Minibinder substitutions against a DUF86 domain-containing protein

The target was a DUF86 domain-containing protein from Candidatus Uhrbacteria.

Target sequence: MASKSDDLYIEHILEASDQIIHYVDGLDWQDFIQDRKTHDACIRQIEIIGEAAKRLSNNCTNAVDLPWKEITGTRDFLIHNYAEVDLRSLWTTIQEDIPVLKERLNNFLIGKTYL

Starting binder: SLYEDFLEALRESDVDLDDIDAVRAFVREFLRERGLASPGIPLGAWYELSLMQIYKAYLKAKQ

The predicted pose of the binder on its target:
């Protein structure tokens, strides 16, 4: 089904997701908006997620129901656009979407392991 | 594309481009109309992040 290189890129996505969760652990919105180092660190990890996602095979991306075009495209918008990232949208992505991304990729890996 | 459609809609709108909260509401409505902001849509906030970045690039290019 998925190749061994898919496992490597999924592991990169999961590691980057874990870093984001760690960086924001214990912060509320007011803490987040005042912490430039944390914004920049989270943005970097989202770029890593997008880059790793570009490397996934079609077999993997067809098997995991996620918006891969938007995930991979975010890296291009963040790199190409030097304007400040919208912090409200970034925060919501971290709080709502990063956990879903992790869950679906972990489920994919677990399904592979037991088959 | 979603990106080109968004910019066209933004240009045709009356939204105050200097009011980021109004723009974010516009983005959310744009996504809702296309079925991309409903509960249960995986990574729904990721769409908003992308369109907000496109808006900021658009705003900068106007100045």
């Amino acid at each position: 089904m998925a190749s061994k290189s898919d496992d490597l890129y999924i592991e990169h996505i999961l590691e980057a997701s874990d870093q984001i969760i760690h960086y924001v652990d214990g912060l509320d919105w007011q803490d987040f908006i005042q912490d430039r180092k944390t914004h920049d660190a989270c943005i970097r990890q989202i770029e890593i997620i997008g880059e790793a996602a570009k490397r996934l095979s079609n077999n993997c991306t067809n098997a995991v129901d996620l918006p891969w075009k938007e995930i991979t495209g975010t890296r291009d918008f963040l790199i190409h656009n030097y304007a400040e990232v919208d912090l409200r949208s970034l925060w919501t992505t971290i709080q709502e979407d990063i956990p879903v991304l992790k869950e679906r990729l972990n489920n994919f890996l677990i399904g592979k392991t037991y088959l | 594309s979603l990106y080109e459609d968004f910019l066209e809609a933004l240009r045709e709108s009356d939204v105050d481009l200097d009011d980021i909260d109004a723009v974010r509401a516009f983005v959310r409505e744009f996504l809702r109309e296309r079925g991309l902001a409903s509960p249960g849509i995986p990574l729904g906030a990721w769409y908003e992040l992308s369109l907000m970045q496109i808006y900021k690039a658009y705003l900068k290019a106007k100045q």

All structures and changes in binding described here were predicted by computation, and none was checked by experiment.

Step 1. L43R+E48S. Binder loop residue L43 lay against target L66, P67, I71, D97, V100 and L101, while E48, in the third helix, hydrogen-bonded to target S89 near the like-charged D86. Predicted binding was much weaker, and the starting design remained the incumbent. No reliable pose emerged. Placing a charged arginine in a largely hydrophobic patch may have been costly, but the two substitutions were not separated.

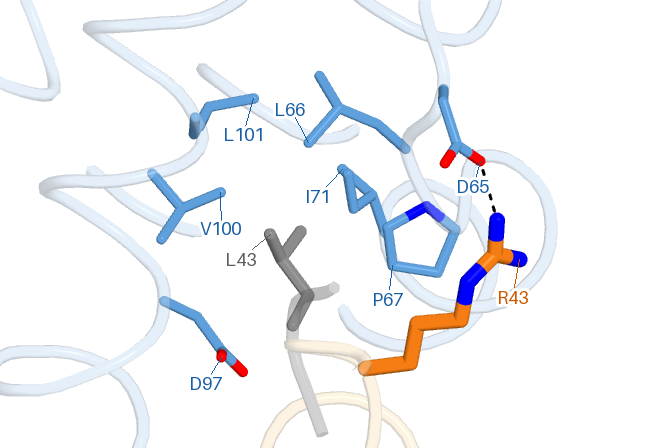
L43R by target L66, P67, V100 and L101, with the old side chain gray, the new one orange and target residues blue. Here and below, any dashes link polar atoms that lie close in one sampled model; only those that persist from model to model count as bonds in the text.

Step 2. I20F. I20, in the binder's second helix, only grazed target D86. The variant was a poorer predicted binder and was dropped. F20 made no consistent target contact, although binder P42 reached target V100 and binder W46 reached target I49. These contacts did not explain the decline.

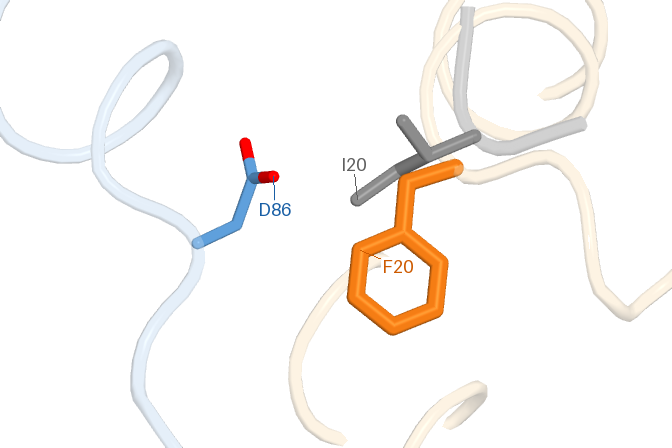
I20F with target D86.

Step 3. S50Y. Binder S50, in the third helix, hydrogen-bonded to target T74 and touched F77. Computed binding went up, and this design became the incumbent. Y50 gave up the hydrogen bond but spread across target E70, G73 and F77, while binder L2 also met target E70. Glycine leaves room on a helix surface, and a flat ring probably covered the space over G73 better than serine could.

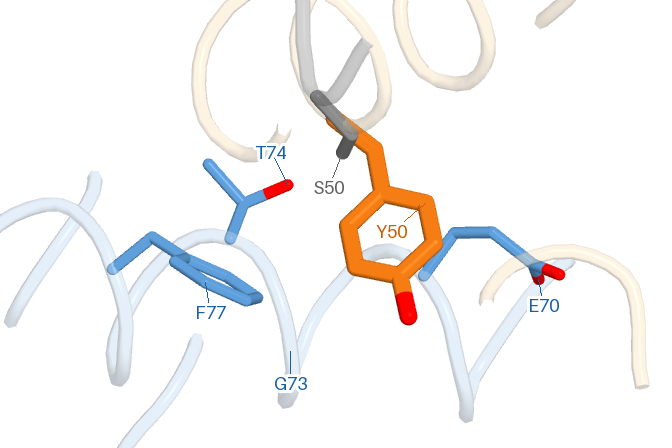
S50Y with target E70, G73, T74 and F77.

Step 4. R24E+A45L. Binder R24, in the second helix, formed a salt bridge with target D86 and leaned on R88. A45, early in the third helix, sat against target T92 and T93, its backbone hydrogen-bonded to T93 and D97. The result was a large predicted loss, and the incumbent stayed. The pose changed, with E24 off the target and L45 against target S89 and L90. Charge reversal near D86 and crowding at position 45 were both plausible causes.

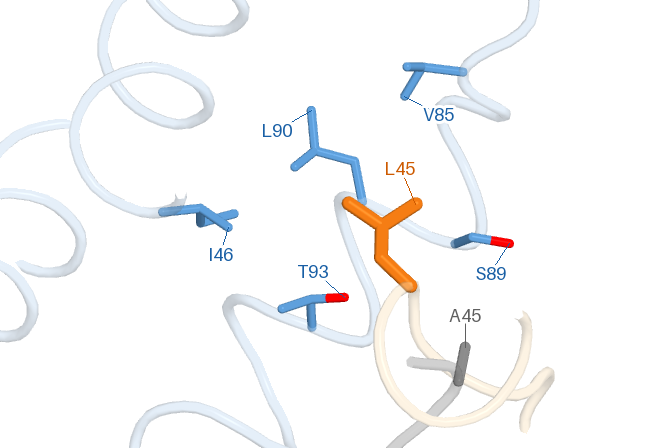
A45L with target S89, L90 and T93, the old binder superposed on the new pose.

Step 5. W46F. Binder W46, in the third helix, nestled among target I46, I49, I71, T93, I98 and L101 and hydrogen-bonded to T74. Predicted binding was essentially unchanged, so tryptophan was retained. F46 lost the T74 bond and touched less of the pocket, but binder L43 gained contact with target I71 and L101. That neighbor may have compensated for the smaller ring in this background.

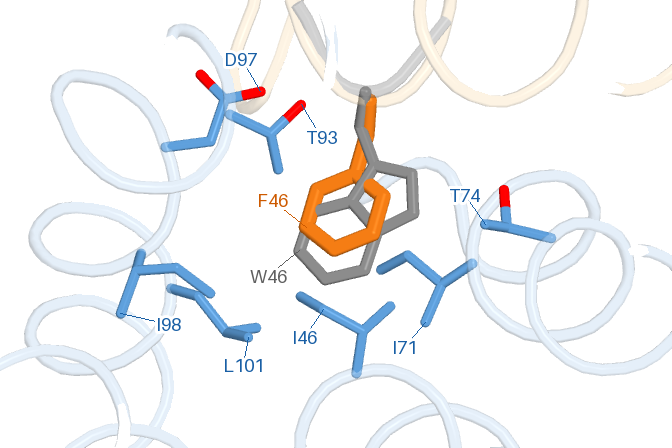
W46F with target I46, I71, T74, T93, I98 and L101.

Step 6. Y47N+Q53D. In the binder's third helix, Y47 rested on target P67 and E70, and Q53 touched target F77 and L78 while hydrogen-bonding to the D86 backbone. The pair was predicted to bind far worse and was rejected. Both new side chains only brushed the target. Each was shorter than its predecessor, and aspartate also brought charge to a hydrophobic surface, so either could have contributed.

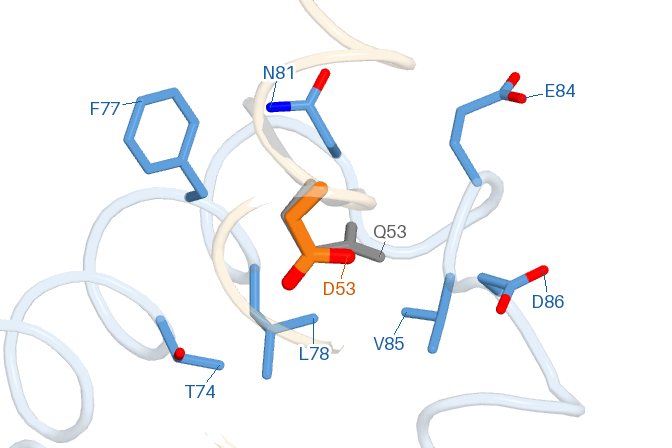
Q53D with target T74, F77, L78, V85 and D86.

Step 7. R24V+A45V. Binder R24 still paired with target D86, and A45 still lay close against target T92 and T93. Computed binding went down sharply, leaving the incumbent in place. V24 had no salt bridge and hardly reached target R88. V45 kept its backbone bond to target D97 but lost the one to T93. As in step 4, the missing arginine could not be disentangled from the added bulk at position 45.

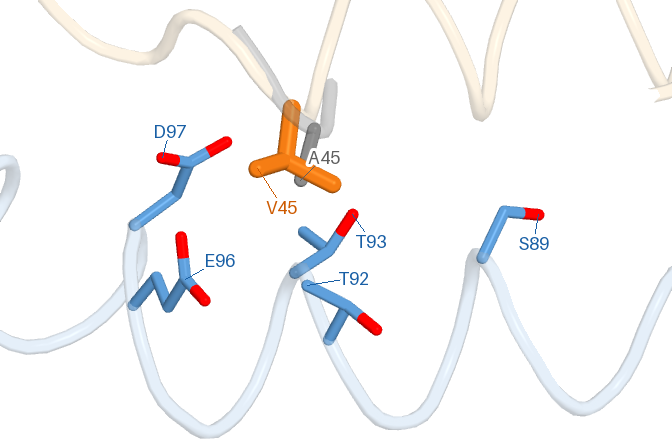
A45V with target T92, T93 and D97.

Step 8. F30W+Y50F. F30, in the binder's second helix, had no regular target contact, whereas Y50 covered target E70, G73 and F77. There was no clear predicted gain or loss, and neither substitution was kept. W30 stayed clear of the target, and F50 covered the same residues as tyrosine. This suggested that the ring at position 50 mattered more than its hydroxyl.

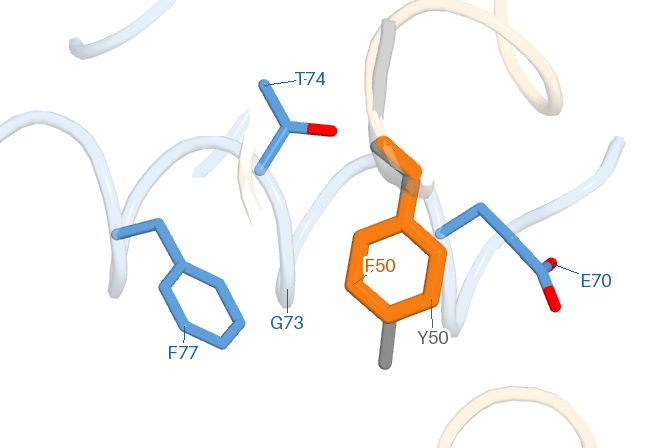
Y50F with target E70, G73, T74 and F77.

Step 9. A45G+Q53M. Binder A45 contacted target T92 and T93, and Q53 lay by target F77 and L78 with its hydrogen bond to the D86 backbone. This design was a better predicted binder and took over as the incumbent. G45 kept the backbone bonds to target T93 and D97. M53 traded the hydrogen bond for contact across target T74, F77 and L78, and binder E48 bonded to target S89. Methionine's flexible nonpolar chain probably suited that surface, and glycine may have eased a tight fit, though their shares were unresolved.

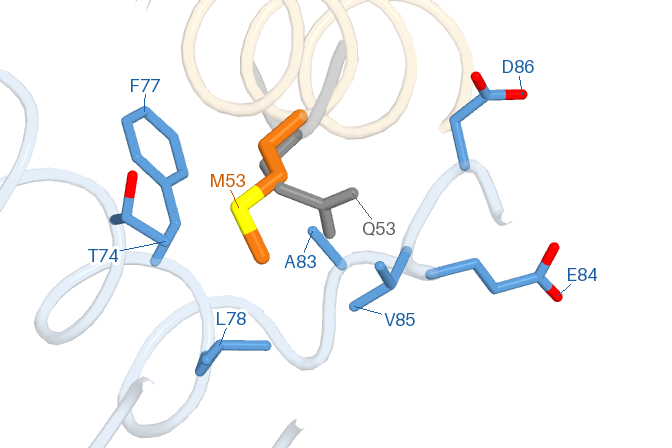
Q53M with target T74, F77, L78 and D86.

Step 10. W46A+E48F. Binder W46 filled the pocket around target I46, I49, I71, I98 and L101, and E48 hydrogen-bonded to target S89. The variant was a far poorer predicted binder and was discarded. A46 retained only a backbone bond to target D97, while F48 lay against target R88 and S89. Emptying the hydrophobic pocket was the likeliest cause, although the substitution at 48 may have added to it.

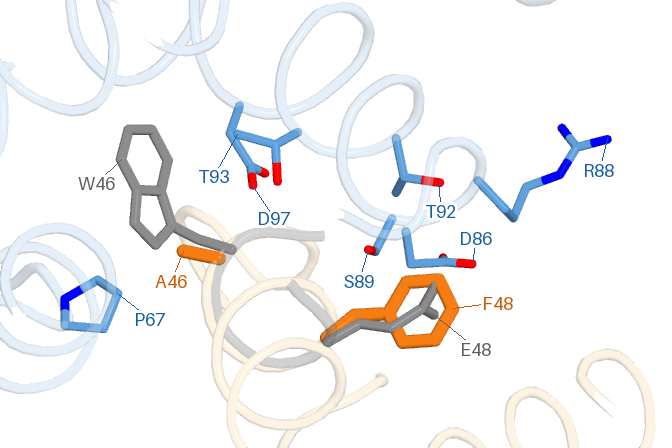
W46A+E48F with target R88, S89, T93 and D97.

Step 11. L43W+M52N. Binder L43 touched target L66, P67, D97 and V100, and M52, in the third helix, touched target D86. A large predicted loss followed, and the incumbent held. W43 extended to target L101 and R104 and N52 still met D86, but binder P42 left target V100 and E48 lost its bond to target S89. Tryptophan may have been too bulky despite its wider reach, or asparagine may have weakened the helix.

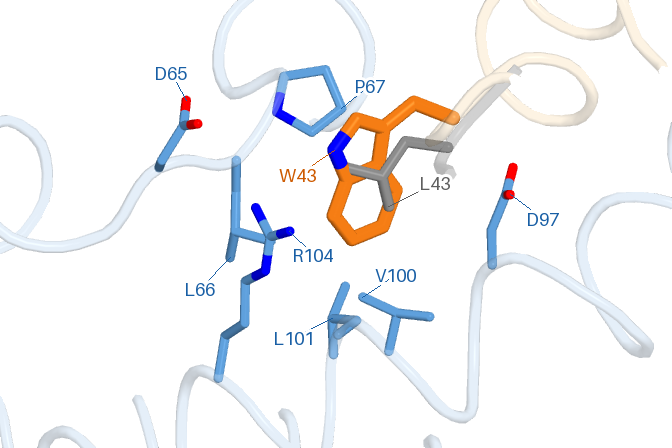
L43W with target L66, P67, V100, L101 and R104.

Step 12. L43F+I54H. Binder L43 again started from the patch around target L66, P67 and V100, and I54, in the third helix, rested on target F77. Predicted binding was stronger, and both substitutions entered the incumbent. F43 kept leucine's contacts and added target L101, H54 stayed on F77, and binder W46 hydrogen-bonded to target T74. A phenyl ring plausibly filled the hydrophobic patch more completely, but histidine beside F77 may also have helped.

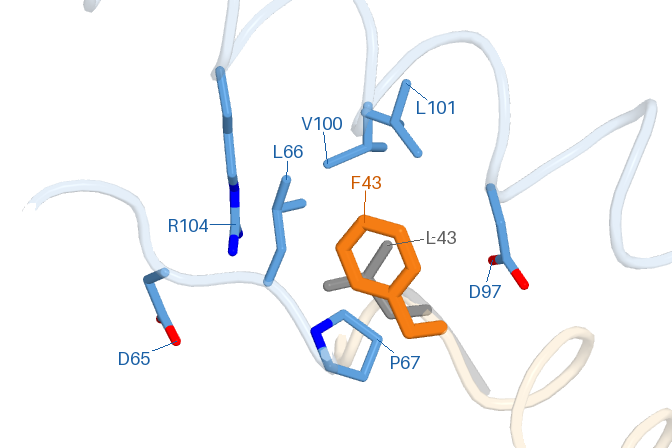
L43F with target L66, P67, D97, V100 and L101.

Step 13. G40N+M53Q. Binder loop residue G40 made no lasting target contact, while M53 spanned target T74, F77 and L78. Computed binding went down, and the pair was not carried forward. N40 remained off the target. Q53 recovered the bond to the target D86 backbone but lost T74 and L78. This fitted a preference for nonpolar contact at 53, though an effect of N40 on the loop could not be excluded.

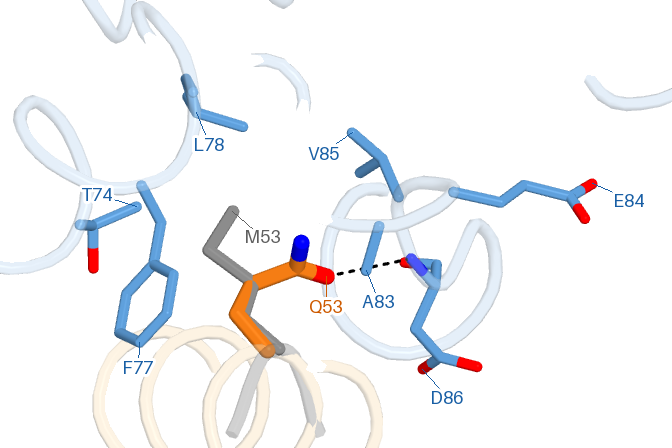
M53Q with target T74, F77, L78 and D86.

Step 14. W46F+E48Q. Binder W46 occupied its pocket and bonded to target T74, and E48 bonded to target S89 close to D86. The design was predicted to bind worse than the incumbent, which stayed. F46 lost target I46, I49 and the T74 bond, while Q48 kept the S89 bond without the negative charge. Since W46F alone had been neutral in step 5, either glutamine was unfavorable or the smaller ring was less well tolerated beside F43.

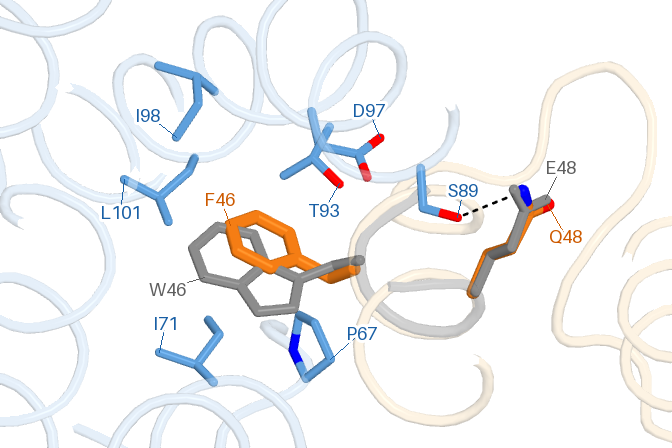
W46F+E48Q with target I71, S89, T93, I98 and L101.

Step 15. E48Q+M53Q. Binder E48 held its hydrogen bond to target S89, and M53 lay across target T74, F77 and L78. Predicted binding was weaker, so both original residues were retained. Q48 touched S89 without bonding, and Q53 again exchanged T74 and L78 for the D86 backbone bond. The resemblance to step 13 pointed toward methionine's value, and removing the like charge near target D86 brought no evident rescue.

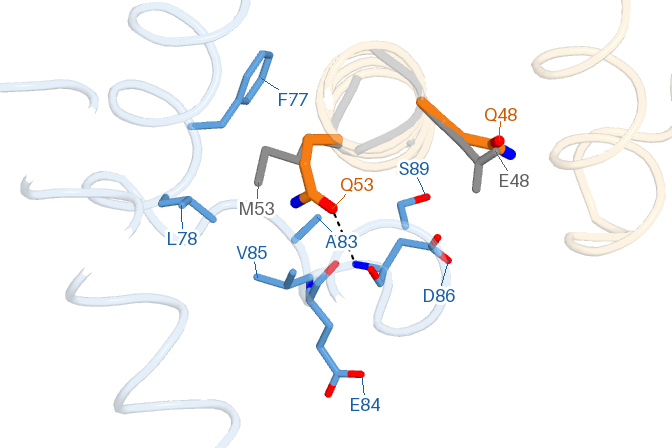
E48Q+M53Q with target F77, L78, D86 and S89.

Step 16. F43Y+Y50W. Binder F43 sat among target L66, P67, D97, V100 and L101, and Y50 lay over target E70 and G73. Computed binding went down steeply, and the incumbent was unchanged. Y43 lost all stable target contact, whereas W50 still covered E70 and G73. Binder W46 also lost its bonds to target T74 and T93. The hydrophobic patch may not have accommodated a hydroxyl, although the larger ring at 50 could also have shifted the binder.

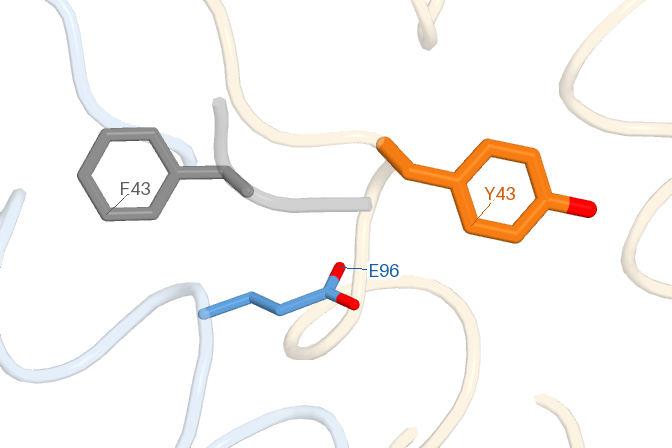
F43Y with target E96, the old binder superposed on the new pose.

Step 17. F43M+Y47N. Binder F43 reached across its patch to target L101, and Y47 rested on target P67 and E70. The outcome was a predicted loss, and the variant was set aside. M43 kept most of the patch but missed L101, N47 scarcely met the target, and binder W46 lost target I98 and L101. Removing both rings probably loosened the packing around the tryptophan.

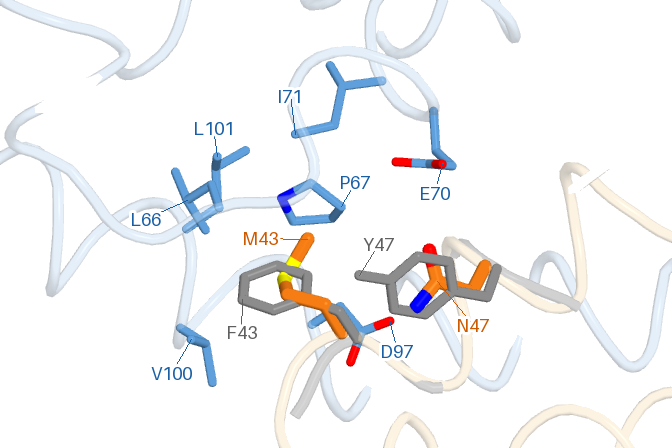
F43M+Y47N with target L66, P67, E70, V100 and L101.

Step 18. K56H+A57F. Farther along the binder's third helix, K56 touched target E84 and hydrogen-bonded to its backbone, and A57 touched target F77. Predicted binding stayed about level, and the incumbent was kept. H56 met E84 without the hydrogen bond, and F57 stayed on F77. This edge of the interface may have been tolerant, or opposing effects may have canceled.

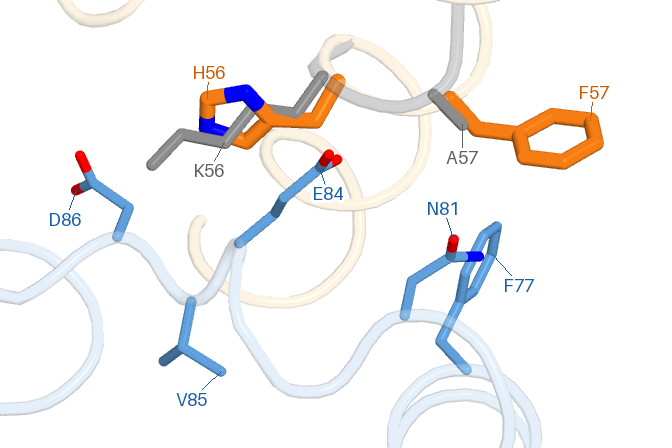
K56H+A57F with target F77 and E84.

The best design was the incumbent from step 12, carrying L43F+A45G+S50Y+Q53M+I54H. It was a far better predicted binder than the start, and its interface was modelled with confidence.

Final binder: SLYEDFLEALRESDVDLDDIDAVRAFVREFLRERGLASPGIPFGGWYELYLMMHYKAYLKAKQ

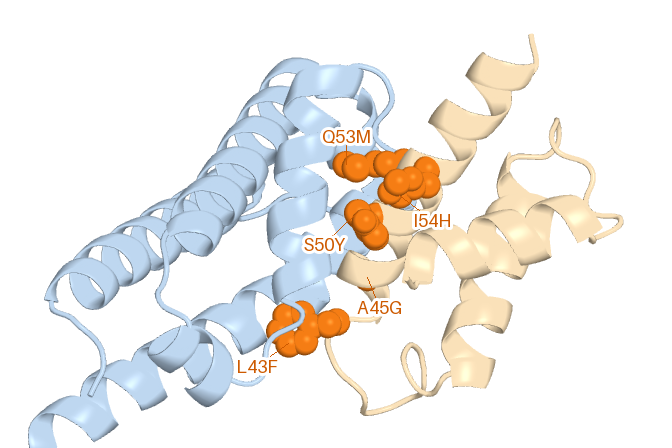
The final complex, with the target pale blue, the binder pale orange and side chains that differ from the start as orange spheres.

The predictions favored an interface carried by the binder's third helix and the preceding loop. Its center was a large aromatic residue at 46, preferably tryptophan, among target I46, I49, I71, I98 and L101. Around it they favored phenylalanine at 43 against target L66, P67 and V100, tyrosine at 47 on target P67 and E70, tyrosine or phenylalanine at 50 over target G73, and methionine at 53 along target T74, F77 and L78. Position 45 did best with a very small residue, its backbone bonded to target T93 and D97. At the rim, the favored design kept R24 paired with target D86, E48 bonded to target S89 and H54 beside target F77.

The predictions disfavored designs with arginine, tyrosine or tryptophan at 43, larger side chains at 45, alanine at 46, asparagine at 47, aspartate at 53 or loss of R24. Each of these came paired with another substitution, so the individual preferences remained inferences.